The target is a bacterial four-helix bundle protein, or possibly one domain of it, and the binder is a 114-residue nanobody.

Target sequence: MNKEELKARTKKYALRVIKLVEALPKTTTGRTIGNQLIRSGTSIGANYRAALRARSKLEFIAKLGIVVEEADESAFWLEIIITTSEGQSEKVF

Starting nanobody: QVQLVESGGGLVQVGGSLRLSCVVSGSVNIVVGIGWYRQAPGKRREMVADISSKGRLNYAGSVKGRFTISRDNAKKTSYLQMNNVKPEDTGVYYCRLESVFDYWGQGTQVTVSS

Structure prediction before any mutation:
């Protein structure tokens, strides 16, 4: 996977996260998890683009570490959403 | 697990009508939207119509005014009403459920004959 492909995929992921957050219930839990997910999910692509502008290999590796952290955090919030939705009736179509 | 089953495809004459159905089974956590895509031989799969969880409708320009997407939440079914069909509408039609994951059906063939 090259730089342009990963830039495009991280942007697509961020846009998907925005759509998902807009579909969450308008509850305290939905808003709280939604805020965390939108921040972390959109930060992946933003930090990757920053990593591509690094002026040294060491700086690149450090900034890529931030990308990994944000990806892991967004995955955690997605897992929480999936888990809290487990067992819900099939009312939503 | 989530499954999508399309039906209603077949042979239809130019200018005719056909109604496609997509039945969703299984548990879906969050629904962002449901839509219809199509793929003609040798071409890329393209969006035909979709409807968001909040009811917003989107149509490809080539089908606007001829096709209508709708849903029946009680039956967990999405419909694509195809009117005034043209030869270029020929292809395999796929149902897509947009959620945390994308879910796709296996497709139903629509063939428009003159």
């Amino acid at each position: 996977m090259n730089k342009e492909e990963l830039k495009a995929r991280t942007k697509k992921y961020a846009l998907r996260v925005i759509k998902l957050v807009e579909a969450l219930p308008k509850t305290t839990t939905g808003r709280t998890i939604g805020n965390q997910l939108i921040r972390s999910g959109t930060s992946i692509g933003a930090n990757y683009r920053a990593a591509l502008r690094a002026r040294s290999k060491l700086e690149f590796i450090a900034k890529l570490g931030i990308v990994v952290e944000e990806a892991d955090e967004s995955a955690f919030w997605l897992e929480i959403i999936i888990t809290t939705s487990e067992g819900q009736s099939e009312k939503v179509f | 697990q989530v499954q999508l089953v399309e039906s209603g495809g077949g042979l239809v004459q130019v200018g005719g009508s056909l109604r496609l159905s997509c039945v969703v089974s299984g548990s879906v956590n969050i629904v962002v939207g449901i839509g219809w895509y199509r793929q003609a031989p040798g071409k890329r799969r393209e969006m035909v119509a979709d409807i968001s969880s909040k009811g917003r409708l989107n149509y490809a320009g080539s089908v606007k005014g001829r096709f209508t997407i709708s849903r029946d939440n009680a039956k967990k079914t999405s419909y694509l009403q195809m009117n005034n069909v043209k030869p270029e509408d020929t292809g395999v039609y796929y149902c897509r459920l947009e959620s945390v994951f994308d879910y796709w059906g296996q497709g139903t063939q629509v063939t428009v004959s003159s």

The site spans target helix residues from Arg16 to Ala23 and from Leu78 to Lys91, with neighbouring loops that include Lys26 and Phe93. The nanobody meets it with its binding loops (CDRs) and part of its framework. Numbering is sequential along each chain, not by an antibody scheme. All structures and binding effects here are computed predictions, not measurements. Each mutant is built on the current lead, initially the starting nanobody, and compared with it.

## Mutant 1

What is the expected effect on binding of G26F and I30V in CDR1, S53D in CDR2 and V100L in CDR3?

Prediction: Binding is expected to diminish sharply, so the lead stays. In the lead, binder Ile30 rests against target Ala23, Leu24 and Ile81, while Val100 touches target Ile82 and hydrogen-bonds through its backbone to target Arg16. Binder Gly26 and Ser53 make little contact. The mutant has no reliable pose, leaving the culprit unknown.

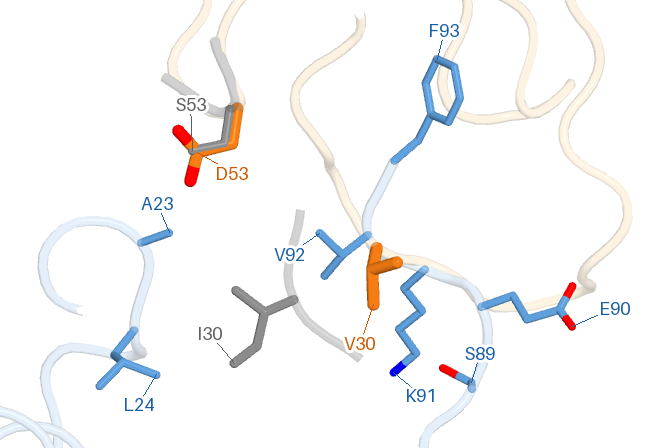
I30V and S53D, overlaid on the lead's pose near target Ala23, Leu24 and Val92, with old side chains gray, new ones orange and target residues blue. Dashes in these pictures mark polar contacts in a single prediction; the text follows the consensus of the predictions, so the two can differ.

## Mutant 2

What would you expect I30R alone to do to the strength of binding?

Prediction: Probably weaken it greatly, and the replacement is dropped. Binder Ile30 lies on a nonpolar patch, and with arginine the complex cannot be placed confidently. A long, charged side chain likely suits that patch poorly.

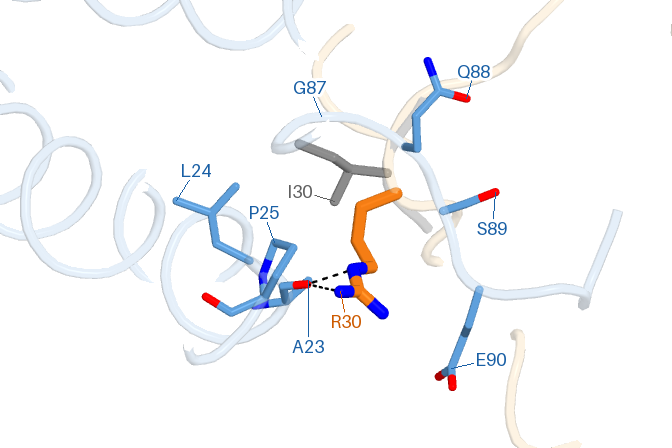
I30R beside target Ala23, Leu24 and Pro25.

## Mutant 3

If you tried S27N in CDR1 with D102R in CDR3, what would you anticipate?

Prediction: A steep decline in binding, so neither is kept. Binder Ser27 hydrogen-bonds to target Glu90, and Asp102 forms a salt bridge with target Arg16. No dependable pose emerges for the mutant. Arginine facing arginine may be repelled, though that replacement is not tested alone.

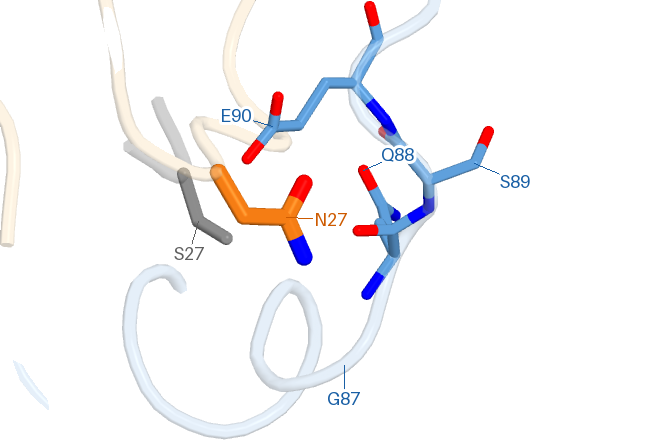
S27N overlaid on the lead's pose near target Ser89 and Glu90.

## Mutant 4

What effect is expected from N29G in CDR1?

Prediction: It is expected to enhance binding, and this mutant becomes the current lead. Binder Asn29 leans on target Ser85, which glycine only grazes. Next door, Ile30 trades target Ile81 for Pro25. Glycine permits unusual backbone angles, so it may let the loop settle more comfortably.

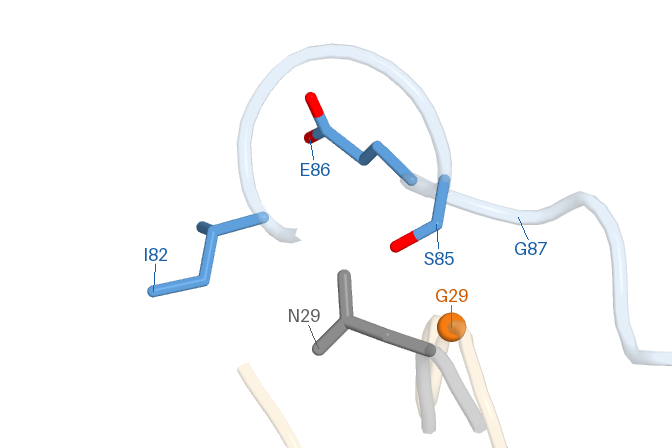
N29G near target Ser85, Glu86 and Gly87.

## Mutant 5

What would V28T in CDR1, K54R in CDR2, and S99T and D102M in CDR3 do to binding?

Prediction: Probably strengthen it, and all four carry forward. Binder Lys54 only brushes target Glu22, whereas arginine hydrogen-bonds to its backbone and lies against target Lys26, despite their like charges. Binder Met102 rests on target Arg16 in place of the salt bridge. Thr99 keeps serine's backbone bond to that arginine, and Thr28 has no lasting contact. The binder's new arginine is a plausible contributor, but the credit cannot be divided.

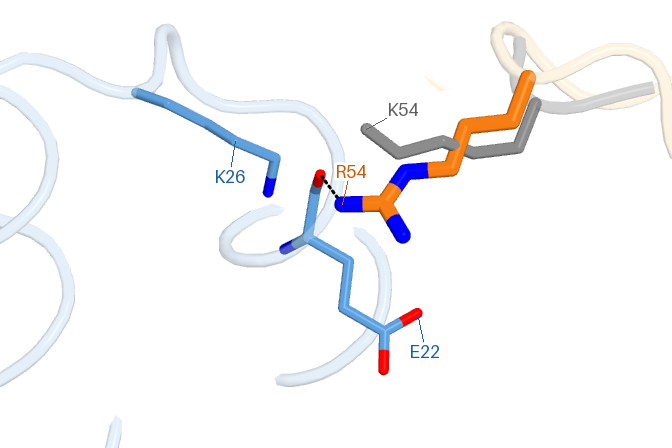
K54R with target Glu22 and Lys26.

## Mutant 6

If you tried I30L in CDR1 with N58T in CDR2, what outcome would you anticipate?

Prediction: An improvement in binding, giving a new lead. Binder residue 30 keeps target Ala23, exchanges target Pro25 for Leu24, and now hydrogen-bonds through its backbone to target Ser85. Binder Asp50 also gains a salt bridge with target Lys19. Residue 58 has no steady contact before or after, so leucine, which branches farther from the backbone than isoleucine, seems the likelier cause.

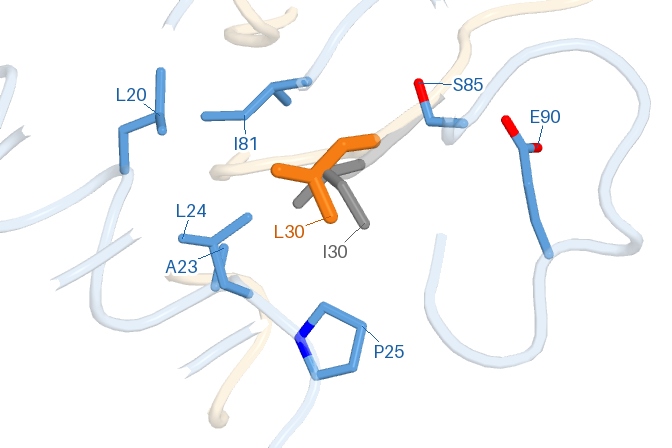
I30L among target Ala23, Leu24, Pro25 and Ser85.

## Mutant 7

What is the expected effect of L30I in CDR1, S53T and R54Y in CDR2, and F101I in CDR3?

Prediction: Binding is expected to fall a long way, so the current lead stands. Binder Ile30 gives up the bond to target Ser85. Tyr54 touches target Ala23 but loses arginine's bonds to the backbone of target Glu22 and Leu24. Ile101 lacks phenylalanine's contact with target Ile82, and the salt bridge to target Lys19 from binder Asp50 disappears. Closer contact between binder Thr53 and target Val92 apparently cannot compensate.

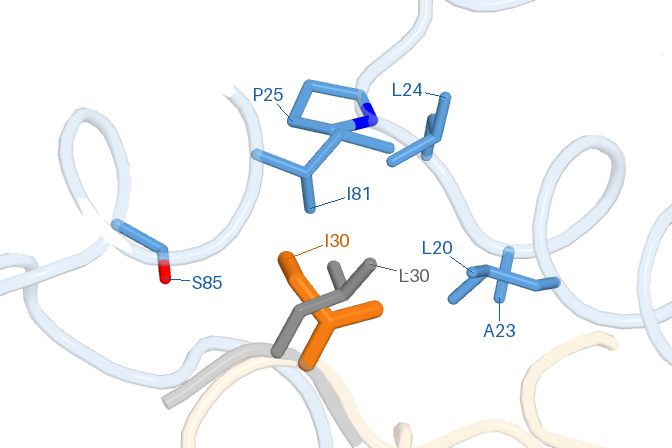
L30I beside target Ala23, Leu24, Pro25 and Ser85.

## Mutant 8

What would you expect L30M in CDR1 and E98V in CDR3 to do?

Prediction: Probably weaken binding severely, and both are discarded. Binder Glu98 forms salt bridges with target Arg16 and Lys19, which valine cannot make, and methionine changes the shape that fits against target Ala23 and Leu24. Either could explain why the mutant's placement is uncertain.

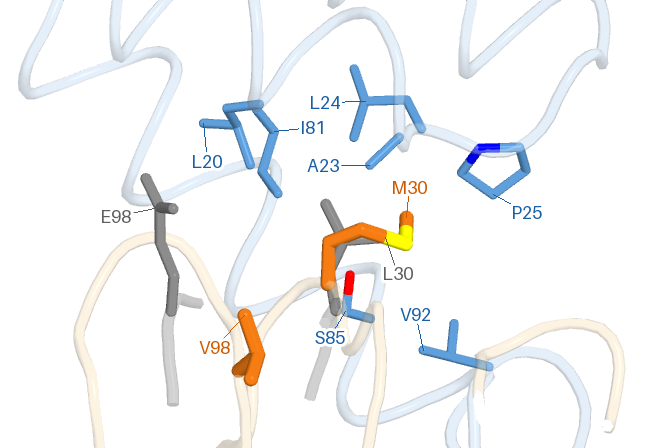
L30M and E98V, with target Leu20, Ala23, Leu24 and Ser85.

## Mutant 9

If you tried V32Y in CDR1 with S53I in CDR2, what would you anticipate?

Prediction: A large decline in binding, leaving the lead unchanged. Binder Val32 sits against target Lys19 and Leu20, while Ser53 skims target Ala23 and Val92. Both replacements add bulk, and the lack of a credible pose may reflect crowding.

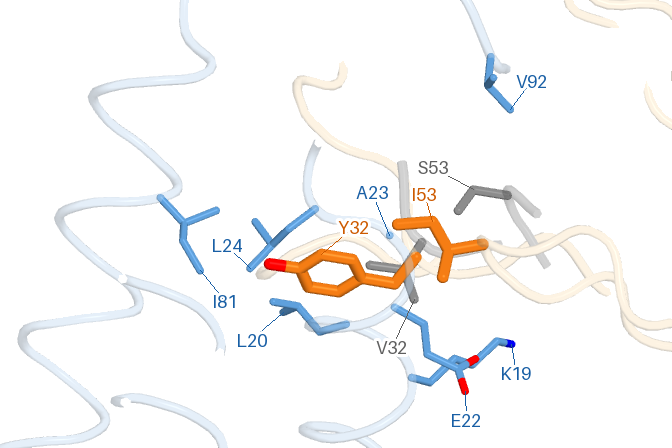
V32Y and S53I overlaid on the lead's pose near target Lys19, Leu20, Ala23 and Val92.

## Mutant 10

What effect is expected from G29M in CDR1, R56M in CDR2, and T99M and V100N in CDR3?

Prediction: They are expected to diminish binding greatly, and none is kept. Binder Arg56 can no longer pair with target Glu22, polar asparagine replaces the valine on target Ile82, and the flexible glycine is gone. Binder Thr99, whose backbone bonds to target Arg16, also grows. Without a trustworthy pose, these effects cannot be separated.

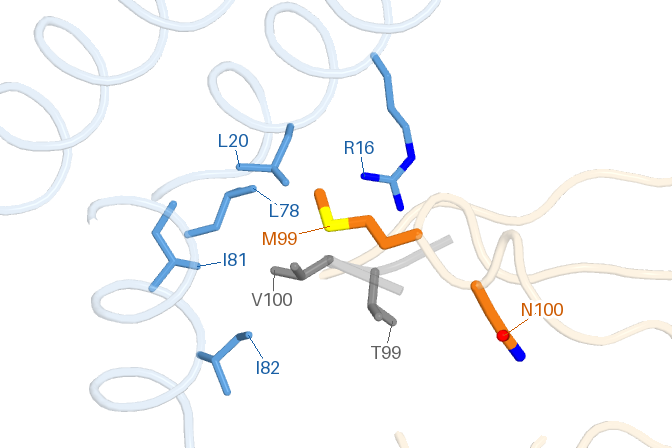
T99M and V100N overlaid on the lead's pose near target Arg16, Leu20 and Ile82.

## Mutant 11

What would S27Y in CDR1 and M102Y in CDR3 do to the strength of binding?

Prediction: Probably strengthen it, and this mutant takes over as the current lead. Binder Ser27 has by now no stable contact, whereas Tyr27 hydrogen-bonds through its backbone to target Ser89. Binder Thr28 gains a hydrogen bond to target Glu86 and backbone pairing with target Gly87 and Gln88. Tyr102 lies against target Arg16, as methionine does, and an aromatic ring generally suits arginine's flat, charged tip. The closer CDR1 pairing may explain the gain, though neither replacement is isolated.

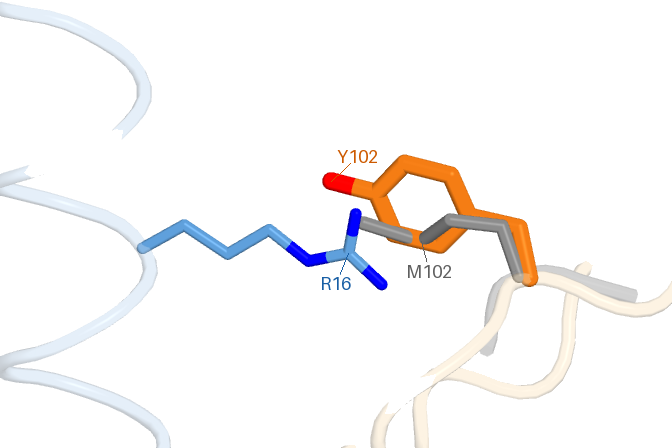
M102Y against target Arg16.

## Mutant 12

If you tried T28V in CDR1 with Y102D in CDR3, what outcome would you anticipate?

Prediction: A major decline in binding, so both are rejected. Binder Asp102 regains its salt bridge with target Arg16. Val28, however, lacks threonine's hydroxyl and loses the bonds to target Glu86 through Ser89, while binder Tyr27, Gly29 and Val31 all release target Ser89. The salt bridge seems a poor trade for that network.

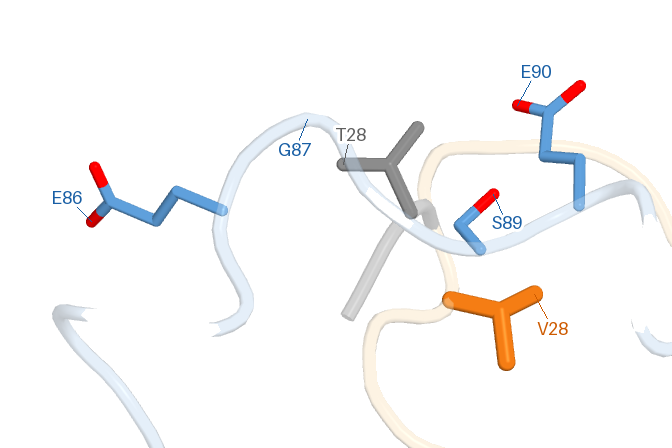
T28V near target Glu86, Gly87 and Ser89.

## Mutant 13

What is the expected effect of G29Q and I34L in CDR1, R54W in CDR2 and Y102E in CDR3?

Prediction: Binding is expected to drop heavily, and the lead holds. In the lead, binder Gly29 pairs with the backbone of target Ser89, Ile34 touches target Phe93, and Tyr102 rests on target Arg16. Tryptophan is unlikely to reproduce binder Arg54's hydrogen bonds, but the mutant's pose is too doubtful to assign blame.

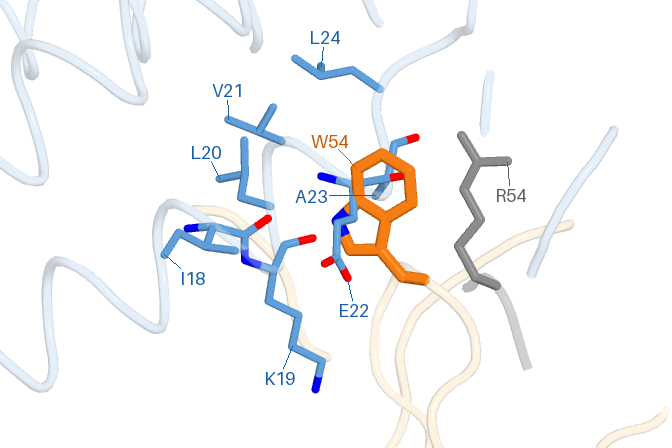
R54W overlaid on the lead's pose near target Glu22, Ala23 and Leu24.

## Mutant 14

What would you expect S53N in CDR2 and T99N in CDR3 to do?

Prediction: Probably weaken binding greatly, so neither carries forward. Binder Ser53 only grazes target Ala23 and Val92, and Thr99 now just brushes target Arg16 and Leu20. Such light contacts do not explain why the mutant finds no convincing pose.

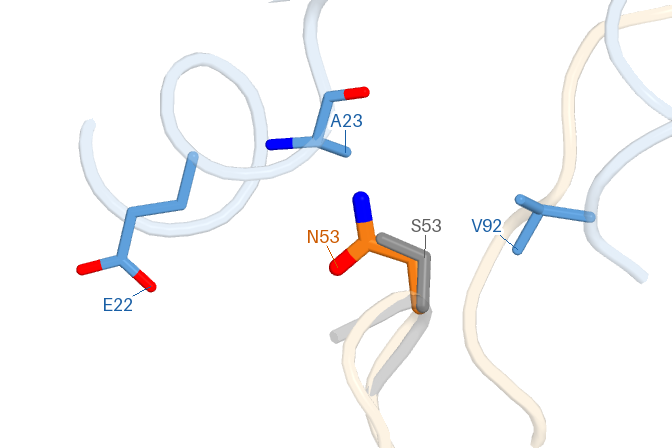
S53N overlaid on the lead's pose near target Glu22, Ala23 and Val92.

## Mutant 15

If you tried R56W in CDR2 with T99E in CDR3, what would you anticipate?

Prediction: A sharp decline in binding, and the current lead remains. Tryptophan removes binder Arg56's salt bridge with target Glu22. Glutamate at 99 might seem to suit target Arg16, but it also puts charge near target Leu20. The mutant cannot be reliably positioned, so either may be responsible.

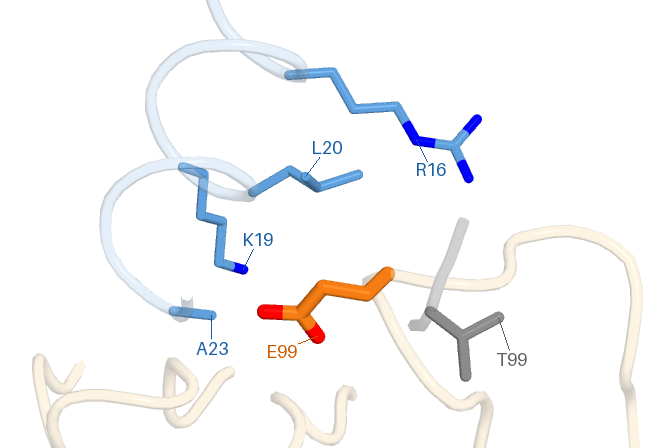
T99E overlaid on the lead's pose near target Arg16, Lys19 and Leu20.

## Mutant 16

What effect is expected from L30M in CDR1, S53N and R54L in CDR2, and Y102E in CDR3?

Prediction: They are expected to diminish binding greatly, and all are dropped. Leucine cannot supply binder Arg54's side-chain hydrogen bonds, and glutamate removes the ring on target Arg16. The others alter residues beside target Ala23. No well-defined pose results, and the individual effects remain unknown.

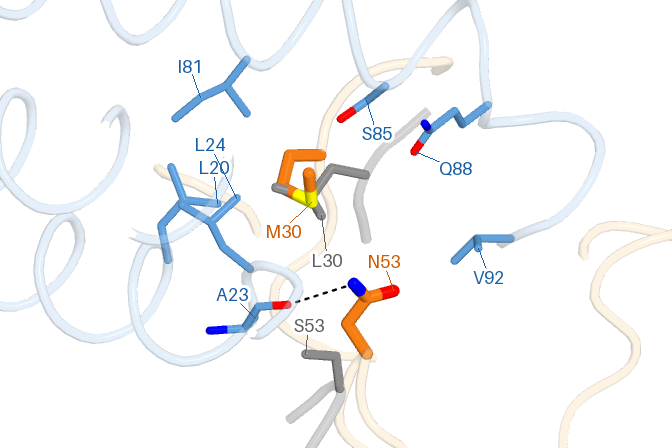
L30M and S53N near target Leu20, Ala23, Leu24 and Val92.

## What this target wants

The best design is mutant 11, predicted to bind far better than the start, with a confidently modelled interface. It carries S27Y, V28T, N29G, I30L, K54R, N58T, S99T and D102Y.

Final nanobody: QVQLVESGGGLVQVGGSLRLSCVVSGYTGLVVGIGWYRQAPGKRREMVADISSRGRLTYAGSVKGRFTISRDNAKKTSYLQMNNVKPEDTGVYYCRLETVFYYWGQGTQVTVSS

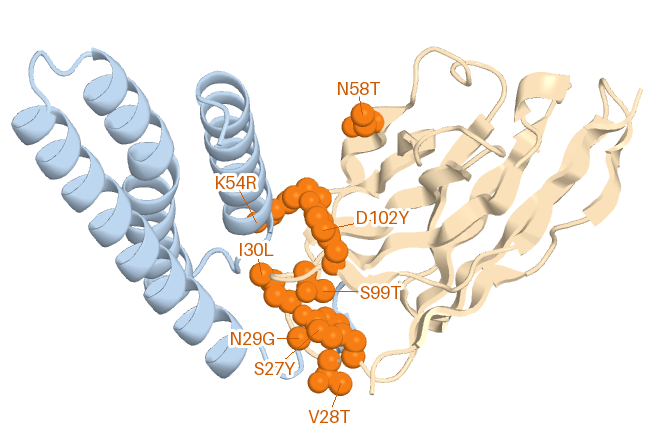
The final complex, with the target pale blue, the binder pale orange and side chains that differ from the start as orange spheres.

The predictions favor a CDR1 that hydrogen-bonds along target Ser85 to Ser89, with tyrosine at binder position 27, a hydroxyl-bearing threonine at 28 and glycine at 29. They favor leucine at 30 against target Leu20, Ala23 and Leu24. Compact nonpolar side chains at binder positions 24, 31 and 34 meet target Phe93, and binder Val100 and Phe101 cover target Ile82.

Around these contacts, the favored design pairs binder Asp50 and Glu98 with target Lys19, and binder Arg56 with target Glu22. Binder Arg54 reaches the target backbone, and Tyr102 rests on target Arg16, where an acid is not required.

The clearest thing to avoid is arginine at binder position 30. The predictions also disfavor mutants that enlarge residues 29, 32 or 53, or give up Thr28, Arg54, Arg56 or Glu98, although those warnings all come from combined replacements.